A nanobody against a bacterial sigma-70 factor

The starting design was a nanobody that sat against helices and adjoining loops of an RNA polymerase sigma-70 factor from Actinomycetota. All structures and binding effects described here were computed, and none was measured.

The target sequence: MSDDDLTSALRAAVGGDEAAFAVIWRALQPAVLRYLRVVCGDAAEDVASETWLQAARDLSTFTGDATAFRVWLFRIARHRGIDEGRRAWRRREEVREQVEPIAGQPVRDVVHEVVERSGTEWALDVISSLPRDQAEAVMLRAVAGLDVAATAAVLGKRPGAVRIAAMRGLRRLADHPQVRQRREPAGGLSGTRLEGA

The starting nanobody: QVQLQESGGGLVQAGGSLRLSCAASGNISSNSDMGWYRQAPGKEREFVAGILGAAVPNYADSVKGRFTISRDNAKNTVYLQMNSLKPEDTAVYYCAVGNNIFGFREDAFDYWGQGTQVTVSS

Computed backbone of the complex, before any changes:
């Protein structure tokens, strides 16, 4: 979906067109959800739903083009995701304190339980291993498709800091052992390239 | 405490140009959102243009292609270059600064200037 198409749908949605809002949701929700998996893990679906509820509630006051809307949407997602991630961390600490571990299921059992993980899920696991600043920059730049300035606006950082974090994150991903073993997969991390400015 | 000082308003003929400036005094982050609103007599205040964070411009449809917003972060100053002015652009123009996390609502901006008059004669 082009930025012009998204801007047109946004104008209709601001005017109350529910079908246009659904078009926007279908276009952006996959990136919102993937970003939130990096920020808040298992809570990503709940936080994504809350993000969209807030966006829908406040949509009538929104003014701007597709780029401005994406910054706004990802700012909501980020703030809610960070808050939920802190809650989820506290819940895990409480559970660990109360229960002797039943021999914990390995992470591999969780992966197998998801019948067939997509290449996207594998890629998200690798990106999640990066330092937080690099992971967020890579996700917003490469997966959400935000330019450097828009990413900087979401993260509350200077554009230069975003360029460096994304560059370092992509370099680490390219050097990751599993990424090098899969150097030709369609849409793989090693094939992703960030556009400058 | 932040204070905003607009300048550059005035009288101009239709088709002409003006450049508004808004200097922020006080401690604002280079990551704050800055923007311009306007209010014509008898009308509600409306968004004109803004910069999200340091460098993401945003425009109302009515001015897109004619107005250009820019920001000098070292001076904490935002500029609005207004070209191809129309009588409909006649209004008081207000500068605003804030962190608009949840939309471009007028009430999401923390600081407002006193405004500068722009009058476009036919």
């Amino acid at each position: 979906m082009s930025d012009d198409d998204l801007t047109s749908a946004l104008r209709a949605a601001v005017g109350g067109d529910e079908a246009a809002f659904a078009v926007i949701w279908r276009a952006l929700q996959p990136a919102v959800l993937r970003y939130l998996r990096v920020v808040c893990g298992d809570a990503a679906e709940d936080v994504a739903s809350e993000t969209w509820l807030q966006a829908a509630r406040d949509l009538s006051t929104f003014t701007g083009d597709a780029t401005a809307f994406r910054v706004w949407l990802f700012r909501i997602a980020r703030h809610r995701g960070i808050d939920e991630g802190r809650r989820a961390w506290r819940r895990r600490e409480e559970v660990r304190e109360q229960v002797e571990p039943i021999a914990g299921q390995p992470v591999r059992d969780v992966v197998h339980e998801v019948v067939e993980r997509s290449g996207t899920e594998w890629a998200l696991d690798v990106i999640s291993s990066l330092p937080r600043d690099q992971a967020e920059a890579v996700m917003l730049r490469a997966v959400a498709g935000l330019d450097v300035a828009a990413t900087a606006a979401v993260l509350g950082k200077r554009p230069g800091a975003v360029r460096i974090a994304a560059m370092r994150g992509l370099r680490r991903l390219a050097d990751h052992p599993q990424v090098r073993q899969r150097r030709e997969p369609a849409g793989g991390l090693s094939g992703t390239r960030l556009e400058g400015a | 405490q932040v204070q905003l000082q607009e300048s550059g308003g005035g009288l101009v003929q239709a088709g002409g140009s003006l450049r508004l400036s808004c200097a922020a005094s006080g401690n604002i982050s280079s990551n704050s959102d800055m923007g311009w609103y306007r209010q014509a007599p008898g009308k509600e205040r409306e968004f004109v243009a803004g910069i999200l964070g340091a460098a993401v411009p945003n425009y109302a449809d009515s001015v897109k292609g004619r107005f250009t917003i820019s920001r000098d972060n070292a001076k904490n100053t935002v500029y609005l270059q207004m070209n191809s002015l129309k009588p409909e652009d006649t209004a008081v123009y207000y500068c605003a600064v804030g962190n608009n996390i949840f939309g471009f609502r007028e009430d999401a901006f923390d600081y407002w200037g006193q405004g500068t008059q722009v009058t476009v004669s036919s």

Numbering runs sequentially along each chain, without an antibody scheme. The nanobody's CDR1 reached the target's R75 and its loop at G156 and K157. CDR2 lay across the target's A68, V71, A149, A150 and P159, while CDR3 met W72 and its surroundings, with R105 forming a salt bridge to target D58. In the framework, F47 rested on target T63 and D61 paired with target R11. Each candidate carried substitutions in the nanobody and was compared with the parent, the best design up to that point.

The first candidate combined D33S in CDR1 with V56L in CDR2. D33 had formed a salt bridge with target R75, and V56 had rested on target A149 and A150. The candidate was predicted to bind far worse, and no reliable pose emerged. Serine cannot supply the charge for that bridge, although the larger leucine may also have mattered.

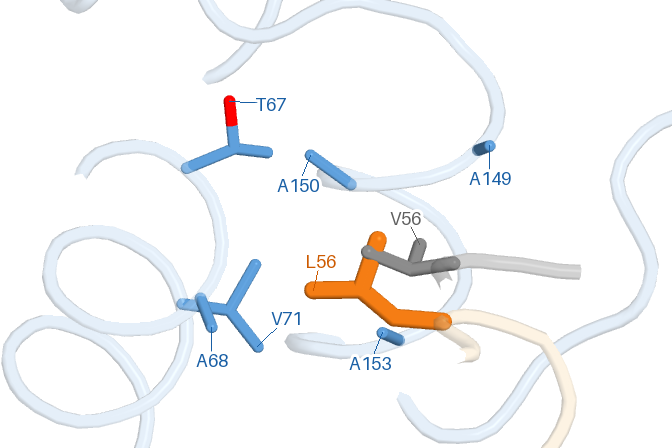
V56L near target A68, V71, A149 and A150, with the old side chain gray, the new one orange and target residues blue. These views use one predicted model apiece and draw its polar contacts as dashes; the text follows the consensus of the predictions, so the two can differ.

Next came D33E with L52P, changing the partner of target R75 and a CDR2 leucine that lay against target A68 and V71. The modelled interaction got much weaker, with no dependable placement. Glutamate keeps the charge but reaches farther, and proline constrains the backbone, so either could have upset the fit.

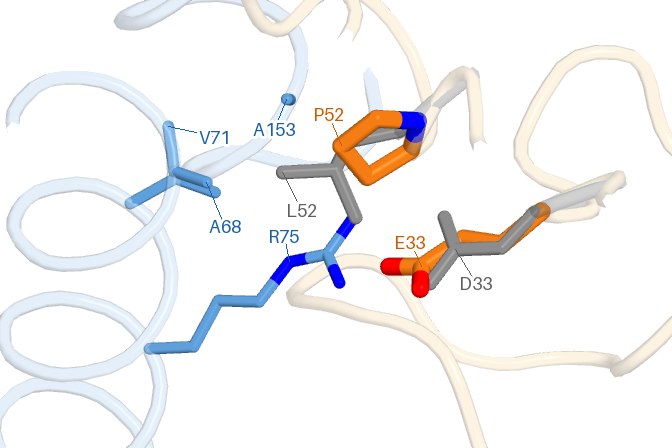
L52P and D33E overlaid on the parent's pose, with target A68, V71 and R75.

N31K was paired with L52N. In CDR1, N31 had touched target G156 and K157 and hydrogen-bonded to the G156 backbone, while L52 covered target A68 and V71. The pair was predicted to diminish binding greatly and left the pose uncertain. Lysine may have been repelled by target K157 and R158, and polar asparagine is a poor match for a nonpolar patch.

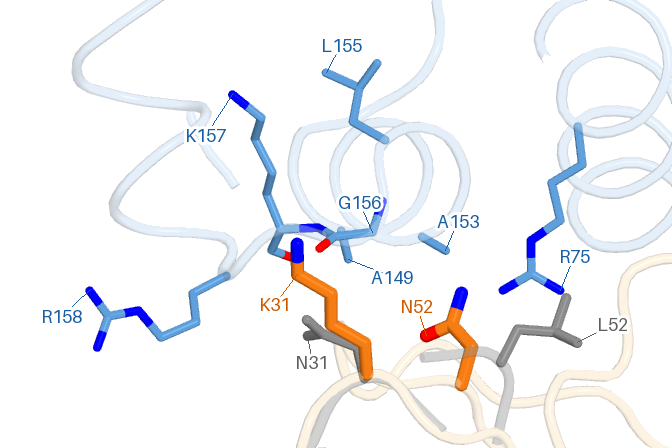
L52N and N31K overlaid on the parent's pose, with target R75, G156, K157 and R158.

D33S returned alongside F102M in CDR3. Besides the bridge to target R75, this involved a ring that had pressed on target Q54 and I76, at a position whose backbone bonded to target W72. The candidate was predicted to bind much worse and could not be placed confidently. The missing charge was again a suspect, leaving methionine's own effect unknown.

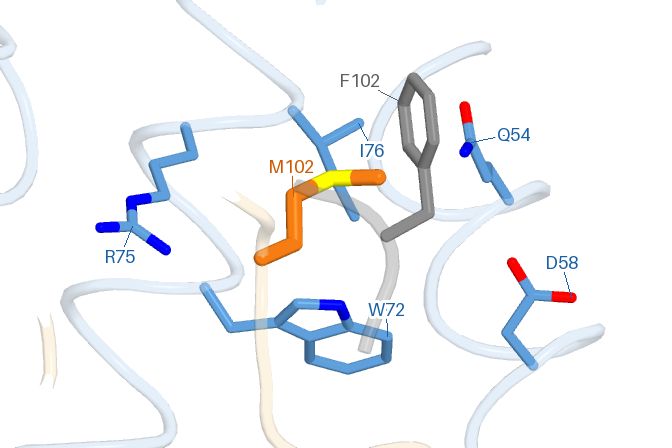
F102M overlaid on the parent's pose, with target Q54, W72 and I76.

V56M and I101F enlarged the CDR2 valine beside target A149 and A150 and the CDR3 isoleucine against target H79. The modelled interaction got weaker. M56 kept its neighbours and added target T67, A68 and V71, while F101 lay on target R75. However, the nanobody's N58 lost its hydrogen bond to the target T63 backbone and its contact with A68. The added bulk may have displaced it.

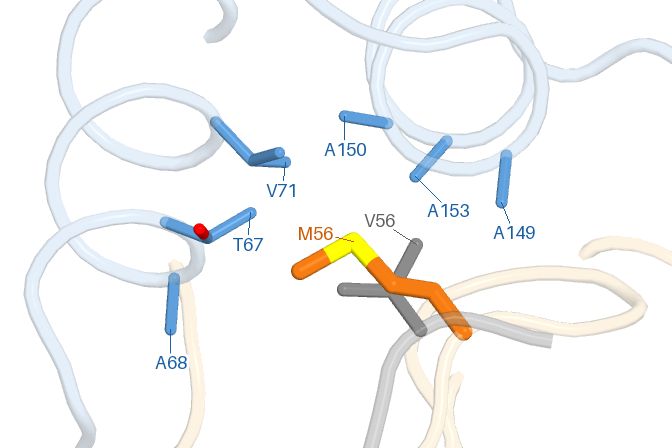
V56M among target T67, A68, V71, A149 and A150.

Another candidate joined D33E to F102W, lengthening the acid at target R75 and enlarging the ring at target Q54 and I76. It was predicted to bind far worse, without a trustworthy pose. Both substitutions preserved chemical character, which suggested that size mattered at one or both sites.

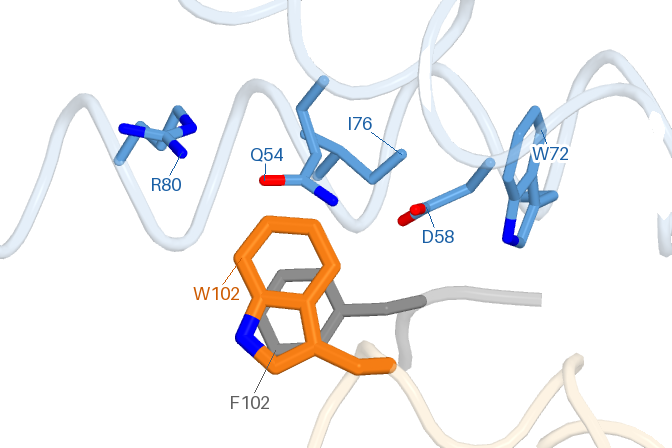
F102W near target Q54, D58, W72 and I76.

N31S and L52V shortened the side chains facing target G156 and K157 and target A68 and V71, respectively. Together they were predicted to diminish binding sharply, and the pose was unresolved. Valine is hydrophobic but may have lacked leucine's reach, though serine's share could not be separated.

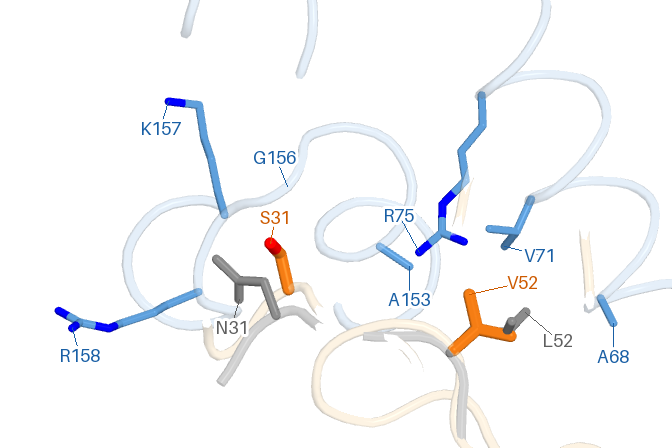
N31S and L52V with target A68, V71, G156 and K157.

L52Q came with F104W, replacing the leucine on target A68 and V71 and a CDR3 phenylalanine on target F62. The modelled interaction became far weaker, and no convincing complex formed. A polar amide on the nonpolar patch was one plausible cause, and an oversized ring was another.

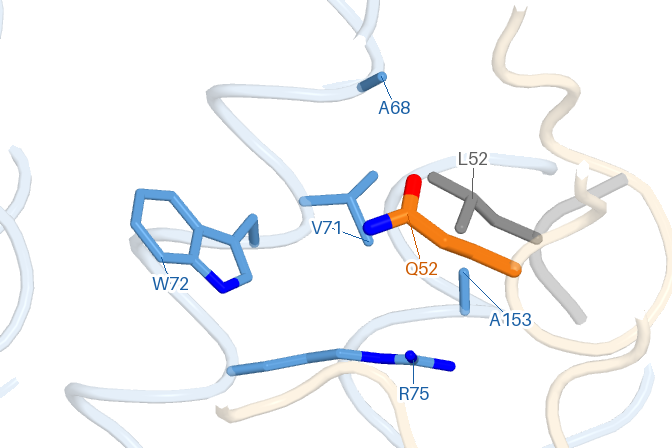
L52Q beside target A68, V71 and W72.

F104W was then combined with D33N, again at the contacts with target F62 and R75. This candidate was predicted to bind much worse, with its position undetermined. Asparagine resembles aspartate but lacks its charge, which may have been costly, although tryptophan remained under suspicion too.

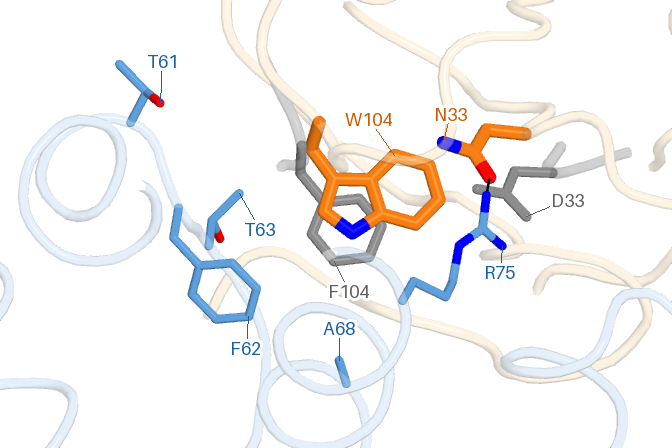
F104W and D33N with target F62, T63 and R75.

N31T and F102Y changed the asparagine bonded to the target G156 backbone and the ring against target Q54 and I76. The pair was predicted to boost binding, and this candidate became the parent. T31 still touched target G156 and K157, without the hydrogen bond. Y102 kept the backbone bond to target W72 and nestled against W72, R75 and I76, while the nanobody's N58 lost contact with target A68. Tyrosine may have seated the ring better, but neither substitution was tested alone.

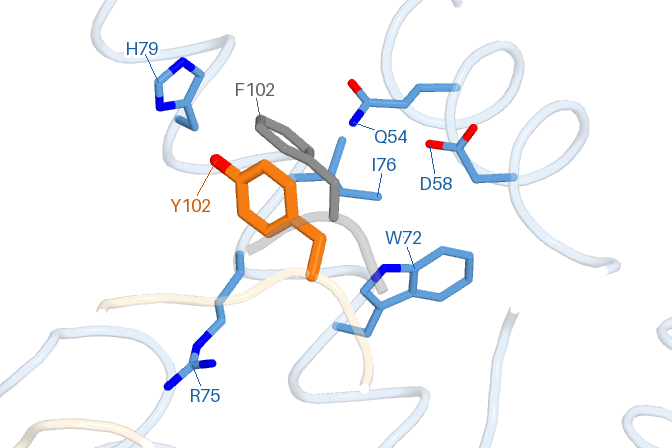
F102Y among target Q54, W72, R75 and I76.

In this parent, CDR2's G53 only grazed target R75 and A153, and F104 lightly brushed target T63. With G53E and F104E, the modelled interaction got much weaker and no reliable pose remained. Glycine may have occupied a spot too tight for a side chain, and glutamate removed an aromatic ring from CDR3.

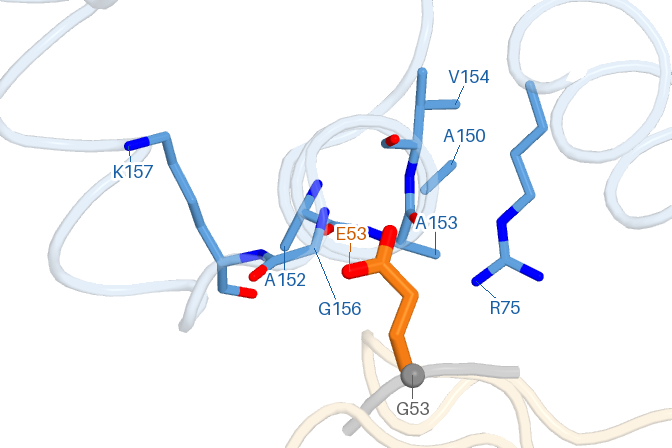
G53E overlaid on the parent's pose, with target R75, A153 and K157.

D33E and G53F altered the salt bridge to target R75 and the glycine skimming target R75 and A153. The candidate was predicted to bind far worse and had no settled placement. Crowding at position 53 would fit both replacements tried there, but D33E had already accompanied large predicted losses.

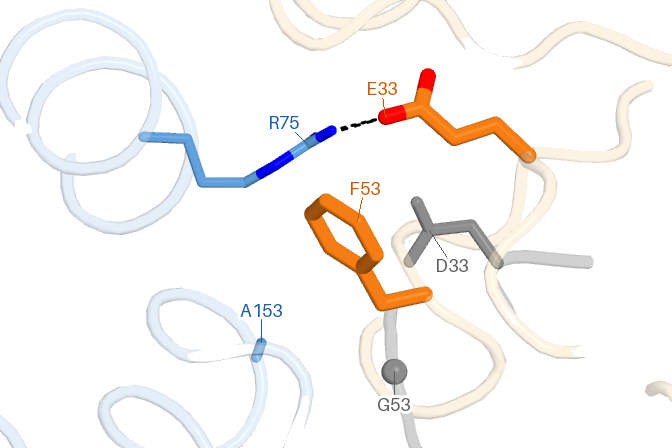
G53F and D33E beside target R75 and A153.

D33Y and I101D both concerned target R75, which had paired with D33 and hydrogen-bonded to the backbone of I101. They were predicted to diminish binding severely. Y33 merely brushed target T63, and D101 scarcely reached R75. The nanobody's L52 moved from target A68 and V71 to R75 and A153, and T31 left target K157. Relocating the acid apparently failed to replace the bridge, and the interface shifted.

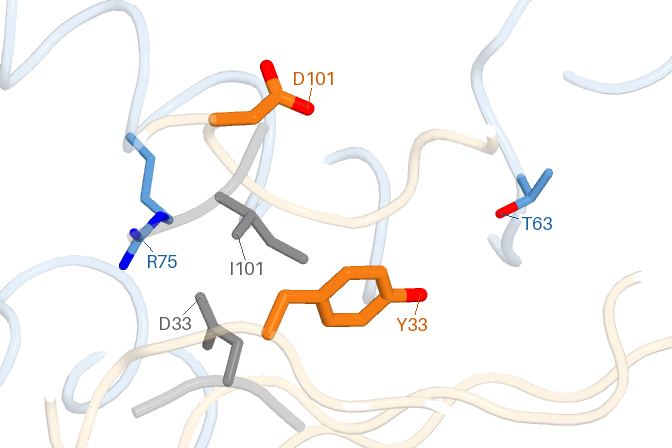
I101D and D33Y with target T63 and R75.

L52E and G103T replaced the leucine on target A68 and V71 and a CDR3 glycine in slight contact with target F62 and W72. The modelled interaction got far weaker, leaving no credible pose. Burying a charge on a nonpolar patch is costly, and threonine may also have strained the loop.

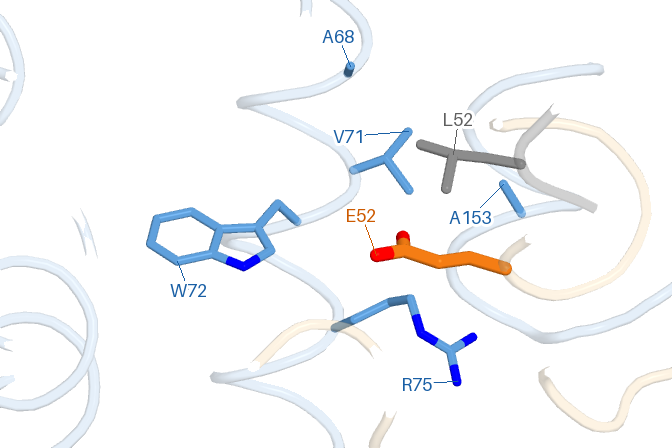
L52E near target A68, V71 and R75.

N58D was tried with F104W. In this parent, CDR2's N58 hydrogen-bonded to the backbone of target D65, and F104 lay just within reach of target T63. The candidate was predicted to bind much worse. The nanobody's D58 touched target A68 but sat near the negative D65, suggesting repulsion. W104 still only skimmed target T63, and Y102 lost target I76.

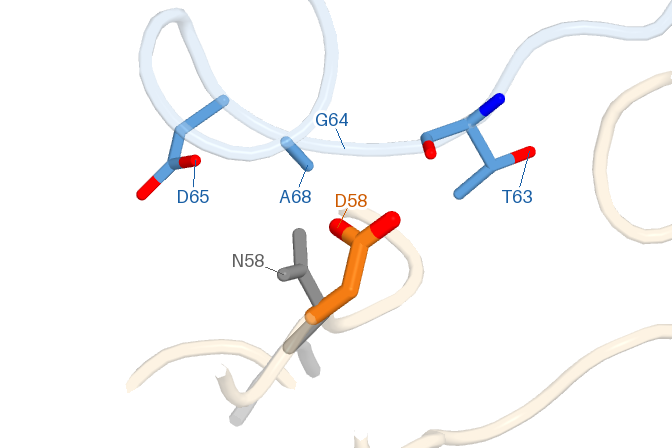
N58D beside target T63, D65 and A68.

A55P in CDR2 and F104T changed residues that lightly touched target A149 and T63, respectively. The modelled interaction weakened greatly. P55 grazed target P159, T104 grazed target F62, T63 and W72, and N58 regained target A68. These contacts did not explain the drop, though a stiffened CDR2 or the missing ring might have contributed.

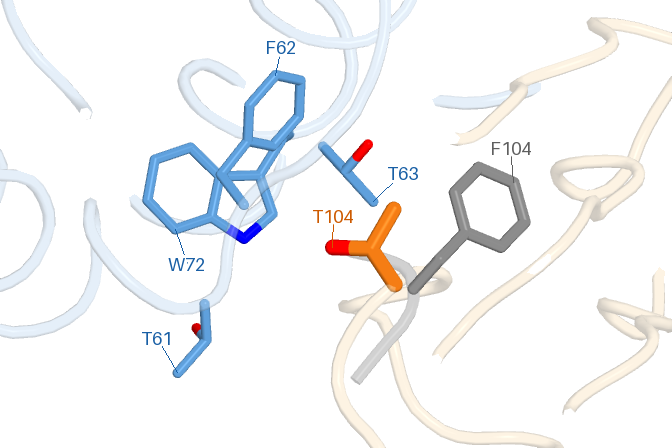
F104T near target F62, T63 and W72.

N100F and I101V changed adjacent CDR3 residues. N100 had lain against target R75 and hydrogen-bonded to it, as had the backbone of I101 bonded to that arginine. The candidate was predicted to bind better and became the parent. Both new residues made backbone hydrogen bonds to target W72, and V101 rested on R75. The nanobody's F104 settled onto target F62 and N58 onto A68, although Y102 left I76. The loop seemed to have reseated favorably, an effect attributable only to the pair.

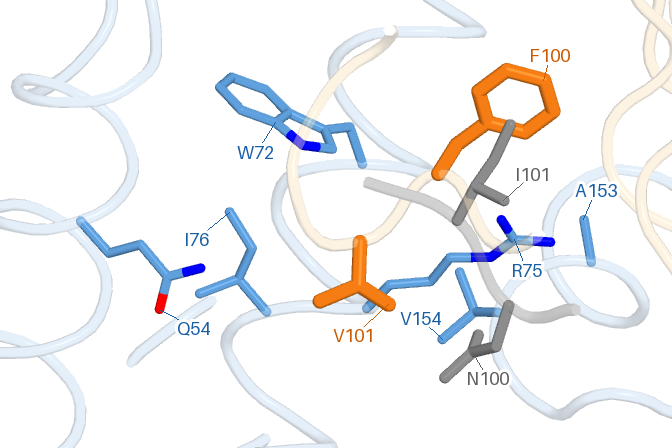
I101V and N100F with target W72, R75, I76 and A153.

P57T in CDR2 and A108Y in CDR3 replaced residues with no persistent target contact. They were predicted to diminish binding greatly. T57 stayed clear of the target, and Y108 only brushed target D58. CDR3 gained contacts with target L155 and R75, but N58 lost both its bond to the target T63 backbone and its contact with A68. The original residues may have helped hold the loops in shape.

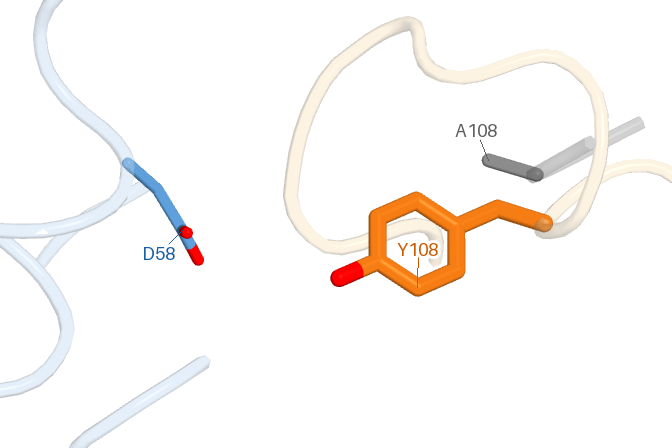
A108Y near target D58.

The best design overall therefore carried N31T, N100F, I101V and F102Y. It was predicted to bind far better than the start, with a confidently modelled interface.

Its sequence: QVQLQESGGGLVQAGGSLRLSCAASGNISSTSDMGWYRQAPGKEREFVAGILGAAVPNYADSVKGRFTISRDNAKNTVYLQMNSLKPEDTAVYYCAVGNFVYGFREDAFDYWGQGTQVTVSS

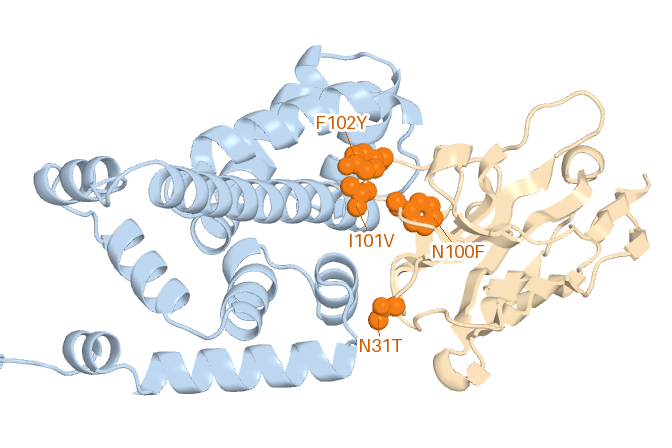
The final complex, with the target pale blue, the nanobody pale orange and side chains that differ from the start as orange spheres.

The predictions favored an aspartate at nanobody position 33 for target R75, a leucine at 52 for target A68 and V71, and a neutral asparagine at 58 for the backbone of the target loop around T63. In CDR3, they favored F100 and a compact V101 bonding through their backbones to target W72, with tyrosine at 102, finally resting on target Q54, and phenylalanine at 104 against target F62 and T63. In CDR1, the small polar T31 lay along target G156 to R158, and S30 hydrogen-bonded to R158. The framework's D61 kept its bridge to target R11, although the nanobody's K64 sat near that like charge.

The predictions disfavored replacing D33 or L52, even conservatively, adding side chains at G53 or G103, changing the ring at 104, and placing an acid beside target D65. Extra contacts elsewhere did not rescue candidates that lost N58's hold on the target loop. Because every substitution came with a partner, these preferences remained inferences from pairs.